# Substitutions in a minibinder against a Pseudoalteromonas GGDEF domain-containing protein

The target is a GGDEF domain-containing protein from an unclassified Pseudoalteromonas.

Target sequence: MKKLKLISESDHLTGALNRRAFYQKLARITKYHKKQKGTLIILDLDHFKQINDTYAHSFGDIVIKETAEQLKKQISKQDLLARWGGEEFLIFLRGYDEQEAKIIANTMQQHIAQYEFILTDEAINATVSIGVYHSNNIQLLDEGINHADEALYKAKANGRNCVVVYNE

Starting binder sequence: MSERARVAELVALLASGKLGRDGRIRTAEELQELQARMPLSPEERREIFEAQIAFLERSRAEQ

Backbone model:
Amino acid sequence: MKKLKLISESDHLTGALNRRAFYQKLARITKYHKKQKGTLIILDLDHFKQINDTYAHSFGDIVIKETAEQLKKQISKQDLLARWGGEEFLIFLRGYDEQEAKIIANTMQQHIAQYEFILTDEAINATVSIGVYHSNNIQLLDEGINHADEALYKAKANGRNCVVVYNE
Amino acid sequence: MSERARVAELVALLASGKLGRDGRIRTAEELQELQARMPLSPEERREIFEAQIAFLERSRAEQ
Repeated sequence: MKKLKLISESDHLTGALNRRAFYQKLARITKYHKKQKGTLIILDLDHFKQINDTYAHSFGDIVIKETAEQLKKQISKQDLLARWGGEEFLIFLRGYDEQEAKIIANTMQQHIAQYEFILTDEAINATVSIGVYHSNNIQLLDEGINHADEALYKAKANGRNCVVVYNE
Repeated sequence: MSERARVAELVALLASGKLGRDGRIRTAEELQELQARMPLSPEERREIFEAQIAFLERSRAEQ
């Protein structure tokens, strides 16, 4: 009988997967579905430090939590959502082609941009920058995440609040 | 036709369920392009989001 690990799979603020659980679940999918179309989306809240500096840190936590909630509405049970860093999320989508994946990523970017984050008597908007990596045959997790991260860097360099697909 | 009228038409097309896959993709792409450059009301943005969710649900059903 294999040893059970007493390790949480979820980020306590958002309920999204943590980084370790995301890797484990994605590795299982890619091991058993070698010709599966797959998309990695890395998403980062724009100017998040400025939100914390301008408003209380508890408002920054609300922005992160509600961003995760809004992203969950746009994925299915077969997809994965993780909090990848403090203000970063990583998403794995199954079975879409690149055009569909880009539409999904643009929906995320546009919906977050219009969403009002409310604390008591204040409402603010925030935006996200998004990097997308798509493969018709998803197998290499670390390489794919690095490609999505490169696309995210380009999205930020292009002025933020946008989506870049790797190799575009 | 005005761009606002075009947005309403594209929303209705995505919500209708009458488009094939390529038609849904082209419609969603045009809608996102218009959304990116037009000042839209909160109601219009909500309608667009709902139409884009319908696009996602249809795409999932066809996988």

All structures and changes in binding described here were predicted by computation, and none was measured.

## Trial 1: I to S at position 25

Changing I to S at position 25 was predicted to be unfavorable for binding. On the binder's second helix, I25 had rested against target Q99, E100 and I103, whereas serine reached only Q99. The salt bridge from binder R21 to target D97 also disappeared. Despite new hydrogen bonds elsewhere, the small polar side chain probably left too much of this surface uncovered. The starting design remained the best so far.

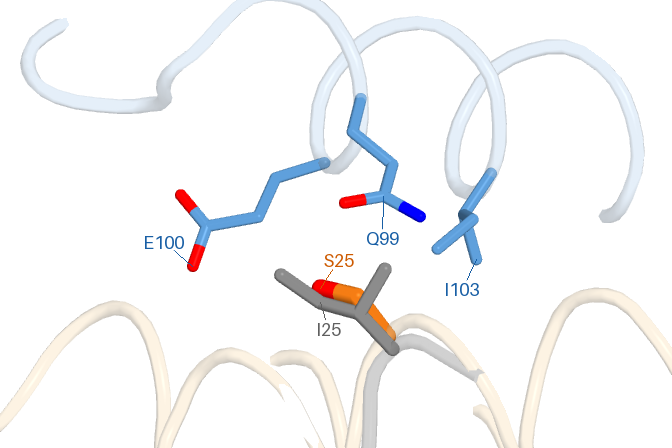
I to S at position 25 beside target Q99, E100 and I103, with the old side chain in gray, the new one in orange and the target's residues in blue. In every panel, a dashed line is a polar contact in that particular model; the text follows the consensus of the predictions, so the two can differ.

## Trial 2: Q to L at position 32 and Q to S at position 35

The modelled grip on the target tightened with Q to L at position 32 and Q to S at position 35. Both sit on the second helix. Leucine gave up the glutamine's hydrogen bonds to target N106, T107 and the I103 backbone, but still lay against I103, N106 and Q110. S35 kept a hydrogen bond to target Q110 while losing its packing there.

A nonpolar side chain may suit the neighborhood of target I103, since a buried amide must shed its water to form hydrogen bonds. Neither substitution was tested alone, so the credit belonged to the pair, and both were carried forward.

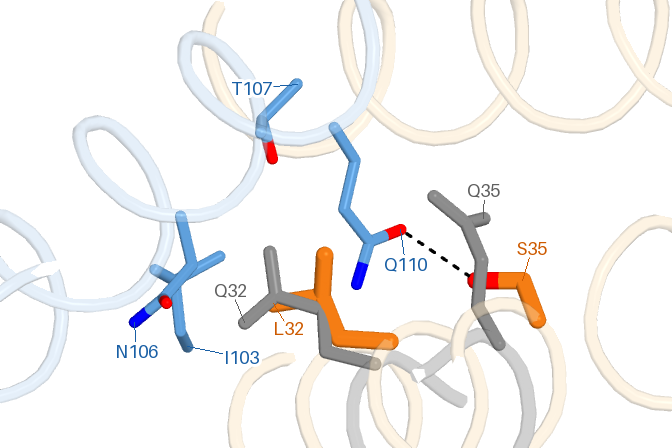
Q to L at position 32 and Q to S at position 35, with target I103, N106, T107 and Q110.

## Trial 3: R to S at position 4

With R to S at position 4 in place, the binder roughly matched the best design so far in predicted binding. This position lies on the first helix, and neither side chain made lasting contact with the target, which likely explains the indifference. R4 was retained.

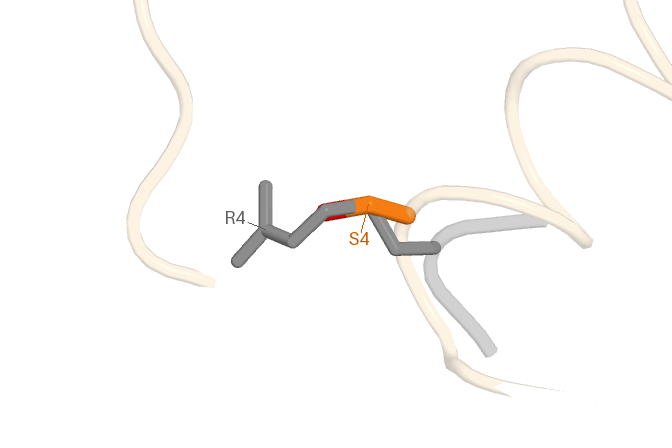
R to S at position 4, with no target residue near enough to be drawn.

## Trial 4: F to S at position 49

For F to S at position 49, the predicted effect on binding was strongly unfavorable. From the binder's third helix, the phenylalanine ring had covered target Q74, T107 and H111. Serine offered only a hydrogen bond to H111, and nearby binder I53 lost touch with target Q74. The ring probably supplied a broad, close fit that a hydroxyl group could not replace. F49 stayed.

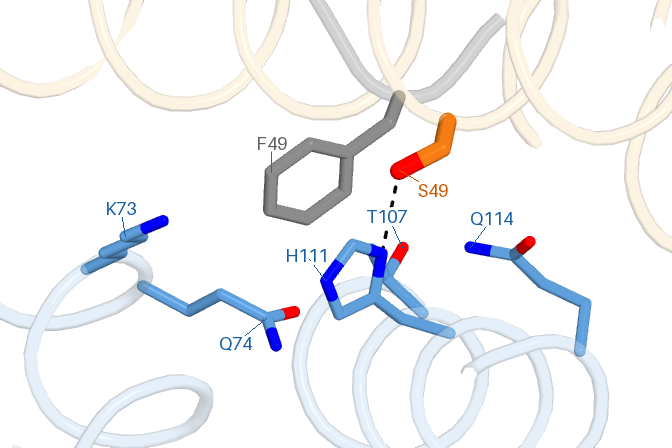
F to S at position 49 among target K73, Q74, T107, H111 and Q114.

## Trial 5: R to S at position 45 and I to D at position 53

The computed grip loosened greatly with R to S at position 45 and I to D at position 53, both on the third helix. S45 formed a hydrogen bond with target Q114, where arginine had made a packing contact. D53 lost the isoleucine's contact with target Q74 and only grazed K73, while binder F49 came away from target T107.

Putting a short, charged side chain in place of a hydrophobic neighbor of F49 was a plausible cause, although the two effects could not be separated. Both substitutions were dropped.

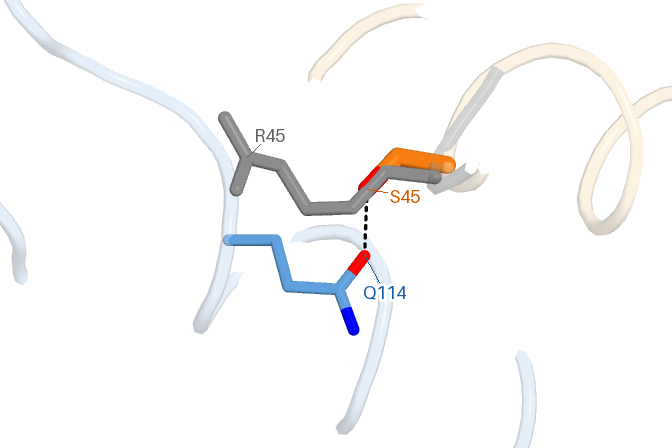
R to S at position 45 next to target Q114.

## Trial 6: R to I at position 21 and L to F at position 56

With R to I at position 21 and L to F at position 56, the binder was predicted to fall far short of the best design so far. On the second helix, isoleucine could not replace the salt bridges from R21 to target D97 and E100. On the third, L56 had fitted against target Q74 and I104, while phenylalanine met I103, I104 and T107 instead.

Binder I25, F49 and F55 also lost contacts, suggesting that the larger ring may have disturbed the fit. The lost charge, the added bulk or both could have been responsible, and neither substitution was kept.

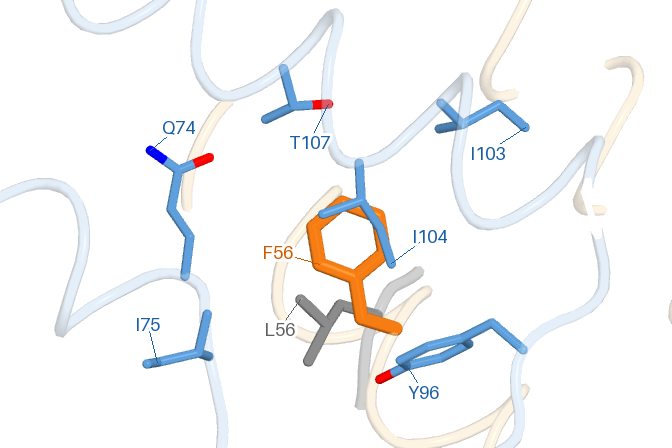
L to F at position 56 among target Q74, I75, Y96, I103, I104 and T107.

## Trial 7: L to T at position 32

Changing L to T at position 32 was strongly unfavorable for predicted binding. Threonine kept the contact with target N106 and the hydrogen bond from the binder backbone to target Q110, but its side chain no longer lay against I103 or Q110. Binder I25 lost its contact with I103 too.

Both glutamine and leucine had spanned these target residues, so reach seemed to matter here. Threonine's branching close to the backbone also makes it less suited to a helix. L32 was retained.

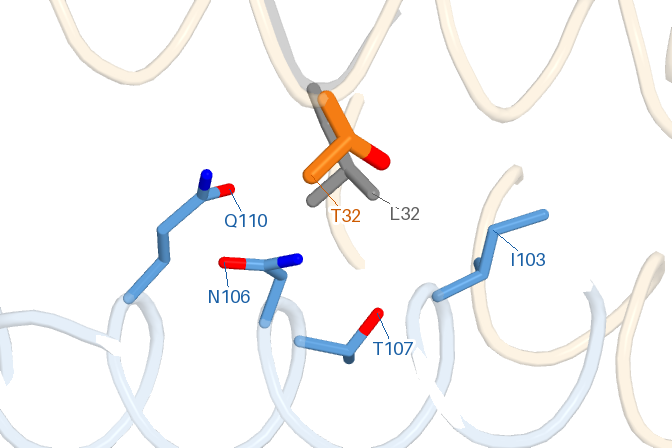
L to T at position 32 facing target I103, N106, T107 and Q110.

## Trial 8: S to N at position 35

The predicted grip tightened with S to N at position 35. Serine had formed a hydrogen bond only with target Q110. Asparagine kept that bond, lay against Q110 and added hydrogen bonds to target Q114 from its side chain and backbone.

An amide can both donate and accept hydrogen bonds, which suits a pair of glutamines. The original Q35 had engaged only Q110, so the shorter amide's geometry may have mattered as well. Although binder I25, F55 and L56 lost some packing, N35 was carried forward.

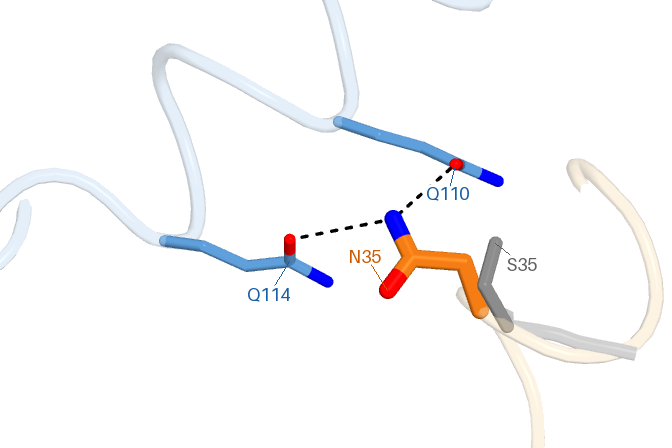
S to N at position 35 alongside target Q110 and Q114.

## Trial 9: E to I at position 57 and R to K at position 60

With E to I at position 57 and R to K at position 60, the binder underperformed the best design so far in the prediction. Near the end of the third helix, E57 had only brushed target Y96, and I57 made no lasting contact. K60 preserved the arginine's salt bridge to target D79, its hydrogen bonds to S76 and the R94 backbone, and its packing against Y96. It lost the hydrogen bond to Y96 and the contact with Q78.

These modest changes did not clearly explain the decline, and an exposed isoleucine may have carried its own cost. The pair was dropped.

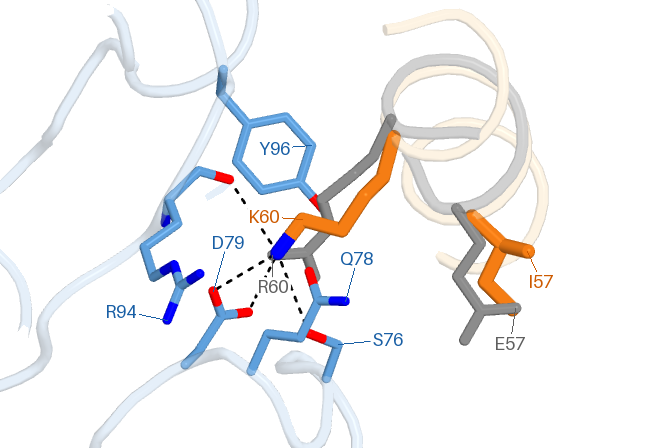
R to K at position 60 and E to I at position 57, with target S76, Q78, D79, R94 and Y96.

## Trial 10: A to F at position 28 and Q to Y at position 52

Together, A to F at position 28 and Q to Y at position 52 had essentially no effect on predicted binding. F28, on the second helix, touched target I103 just as alanine had. Y52, on the third, kept the contact with target T107, extended to Q74 and I104, and formed a hydrogen bond with the Q74 backbone.

Meanwhile, binder F49 lost target T107 and binder I53 lost target Q74. The tyrosine may largely have taken over surface that its neighbors already covered. Neither substitution was adopted.

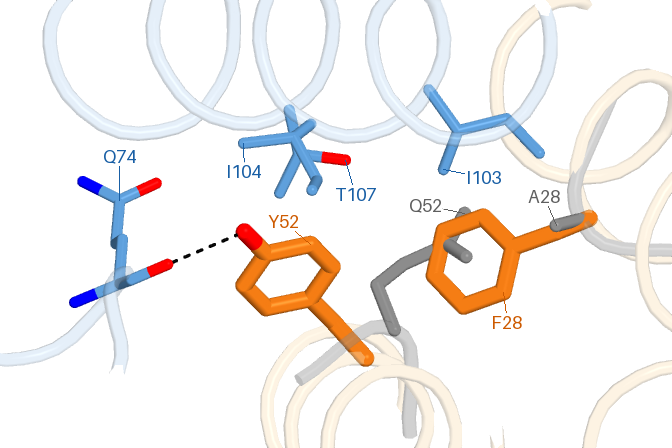
Q to Y at position 52 and A to F at position 28, with target Q74, I103, I104 and T107.

## Trial 11: R to Q at position 58 and Q to I at position 63

The grip was predicted to tighten with R to Q at position 58 and Q to I at position 63. Position 58, on the third helix, made no lasting target contact with either side chain. At the binder's C-terminus, Q63 had formed hydrogen bonds with target E100 and the G95 backbone, whereas I63 settled against G95 and Y96. Binder L32, F55 and L56 also gained packing contacts.

A hydrophobic side chain against the tyrosine may have been worth more than exposed hydrogen bonds, which compete with water. An indirect contribution from Q58 could not be excluded, and both substitutions were carried forward.

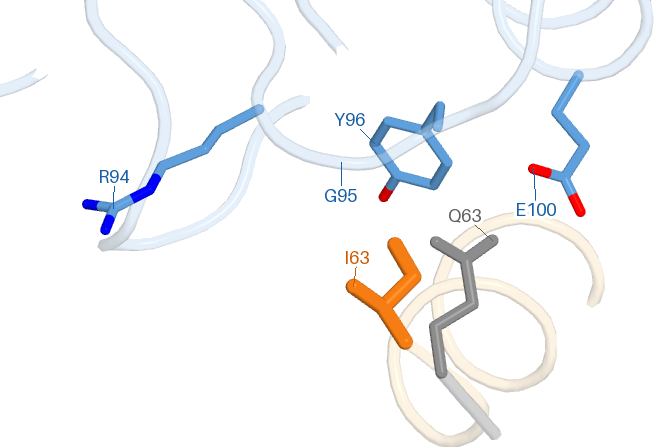
Q to I at position 63 near target R94, G95, Y96 and E100.

## Trial 12: R to E at position 60

With R to E at position 60 in place, the binder about equaled the best design so far in computed binding. Glutamate lost the salt bridge to target D79 and the hydrogen bonds to S76, Y96 and the R94 backbone, and simply rested against S76 and Y96.

Tolerance of a charge reversal suggested that the arginine's elaborate polar network contributed little net benefit. It also cautioned against blaming lysine alone for the result of trial 9. R60 stayed.

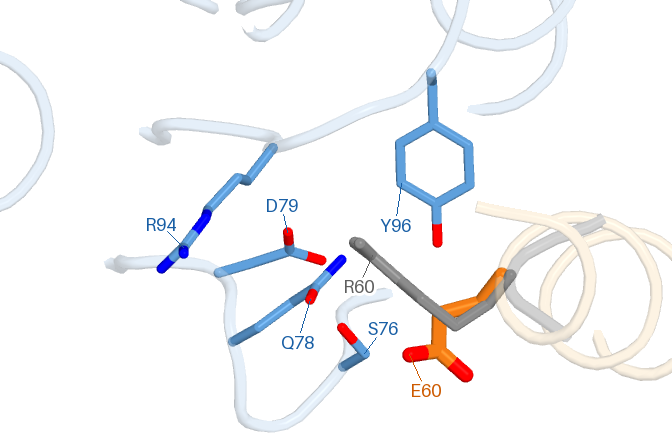
R to E at position 60 beside target S76, Q78, D79, R94 and Y96.

## Trial 13: R to Q at position 45 and R to Y at position 60

Combining R to Q at position 45 with R to Y at position 60 left predicted binding about unchanged. Q45 lay against target Q114 as arginine had. Y60 gave up the salt bridge to target D79 but covered S76, Q78 and Y96 and formed a hydrogen bond with Q78.

Unless opposing effects cancelled, neither position needed a positive charge. Contact with target Y96 was shared by every side chain tried at position 60. The best design so far was unchanged.

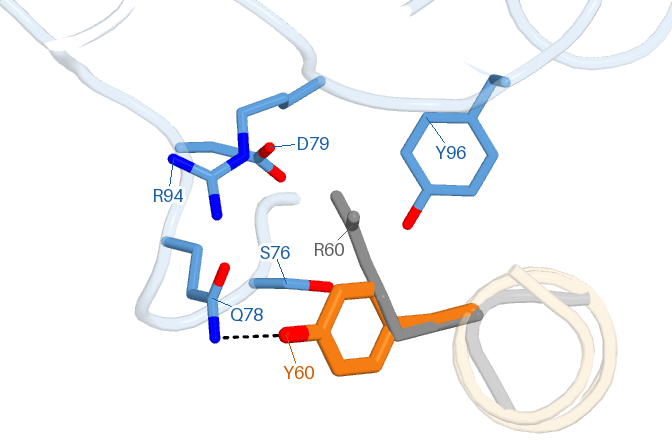
R to Y at position 60 against target S76, Q78, D79, R94 and Y96.

## Trial 14: I to R at position 25 and R to L at position 45

The modelled grip loosened sharply with I to R at position 25 and R to L at position 45. R25 touched target Q99 and I103 but lost the isoleucine's contact with E100, and formed no salt bridge despite the nearby acids. L45 kept the contact with target Q114. Binder R21 lost its salt bridge to target D97, and binder L32 and F49 both came away from target T107.

The D97 bridge had also vanished with serine at position 25, hinting that isoleucine helped hold this end of the interface in place. A cost from L45 remained possible, and both substitutions were dropped.

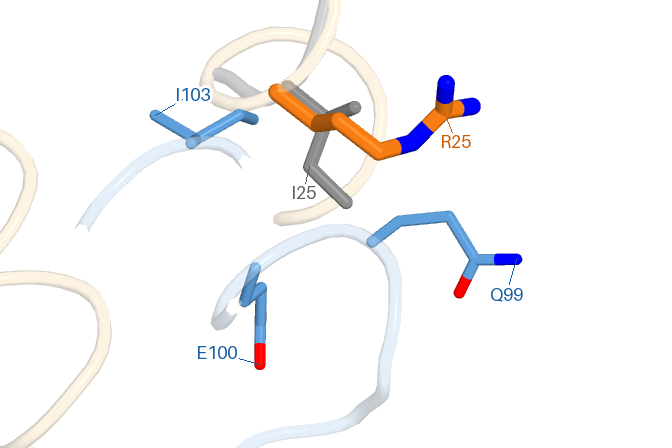
I to R at position 25 near target Q99, E100 and I103.

## Trial 15: Q to M at position 52

With Q to M at position 52, the binder was predicted to perform about as well as the best design so far. Methionine rested against target T107 just as the similarly sized glutamine had. Along with the earlier tyrosine variant, this suggested a tolerant position with little to gain from extra hydrophobicity. Q52 was retained.

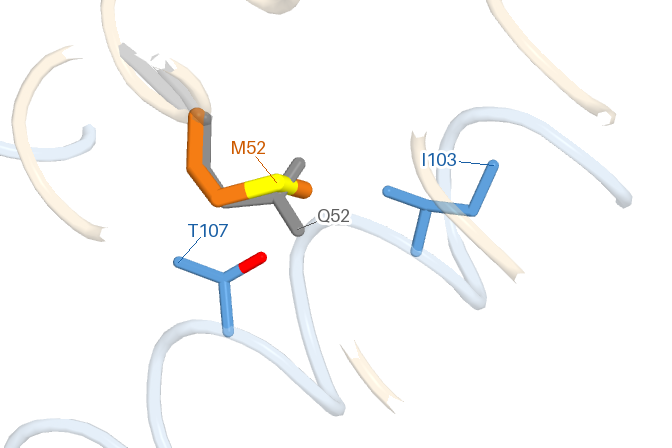
Q to M at position 52 next to target I103 and T107.

## Trial 16: R to E at position 21

The predicted effect of R to E at position 21 was unfavorable. Arginine had formed salt bridges with target D97 and E100 and a hydrogen bond with Q99. Glutamate lost these and placed a negative charge close to both acids, while packing shifted around binder Q52, F55 and L56. Replacing attraction with repulsion was the likely cause, so charge appeared to matter here more than at position 60. R21 stayed.

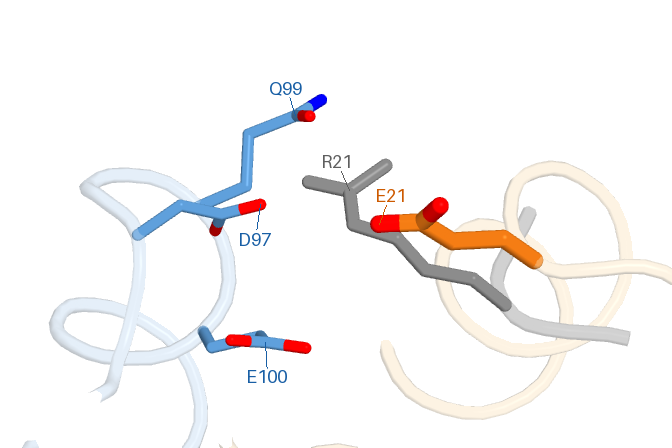
R to E at position 21 facing target D97, Q99 and E100.

## The final design

The best design overall came from trial 11. Relative to the start, it carried Q to L at position 32, Q to N at position 35, R to Q at position 58 and Q to I at position 63. Its predicted binding was far better than that of the starting design, and its interface was modelled with confidence.

Final binder sequence: MSERARVAELVALLASGKLGRDGRIRTAEELLELNARMPLSPEERREIFEAQIAFLEQSRAEI

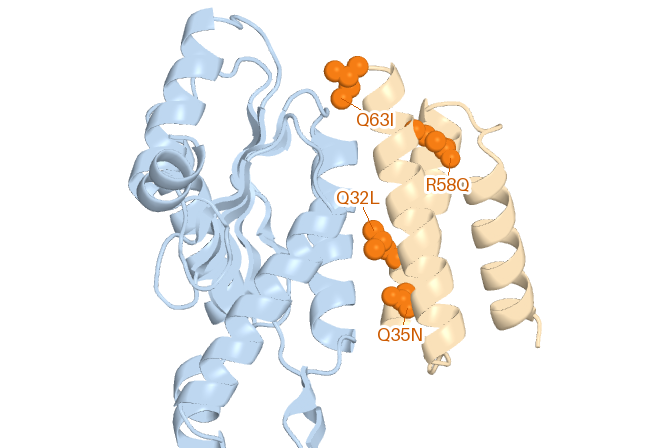
The whole final complex, with the target in pale blue, the binder in pale orange and the side chains that differ from the start as orange spheres.

## What this target wants from a binder

The predictions favored close, largely hydrophobic coverage of the target helix bearing I103, I104 and T107, together with neighboring Q74 and H111. Binder I25, L32 and F49 had the clearest support, since a small polar replacement at any one of them weakened predicted binding, severely so at 32 and 49. I53 and L56 also seemed worth preserving, though they were changed only in pairs.

Around this center, the predictions favored a positive side chain at binder position 21 facing target D97 and E100, and asparagine at 35 bridging target Q110 and Q114. Isoleucine at 63, against target G95 and Y96, was favored in combination with Q58. Binder positions 4, 52 and 60 tolerated change, and larger rings at 28 and 52 together brought no predicted gain.

The computed results argued against shrinking the central side chains or placing an acid at binder position 21. Less certainly, they argued against aspartate at 53, arginine at 25 and phenylalanine at 56. Overall, they favored polar contacts at the edges of a well-covered center, and did not reward hydrogen bonds gained at the expense of that coverage.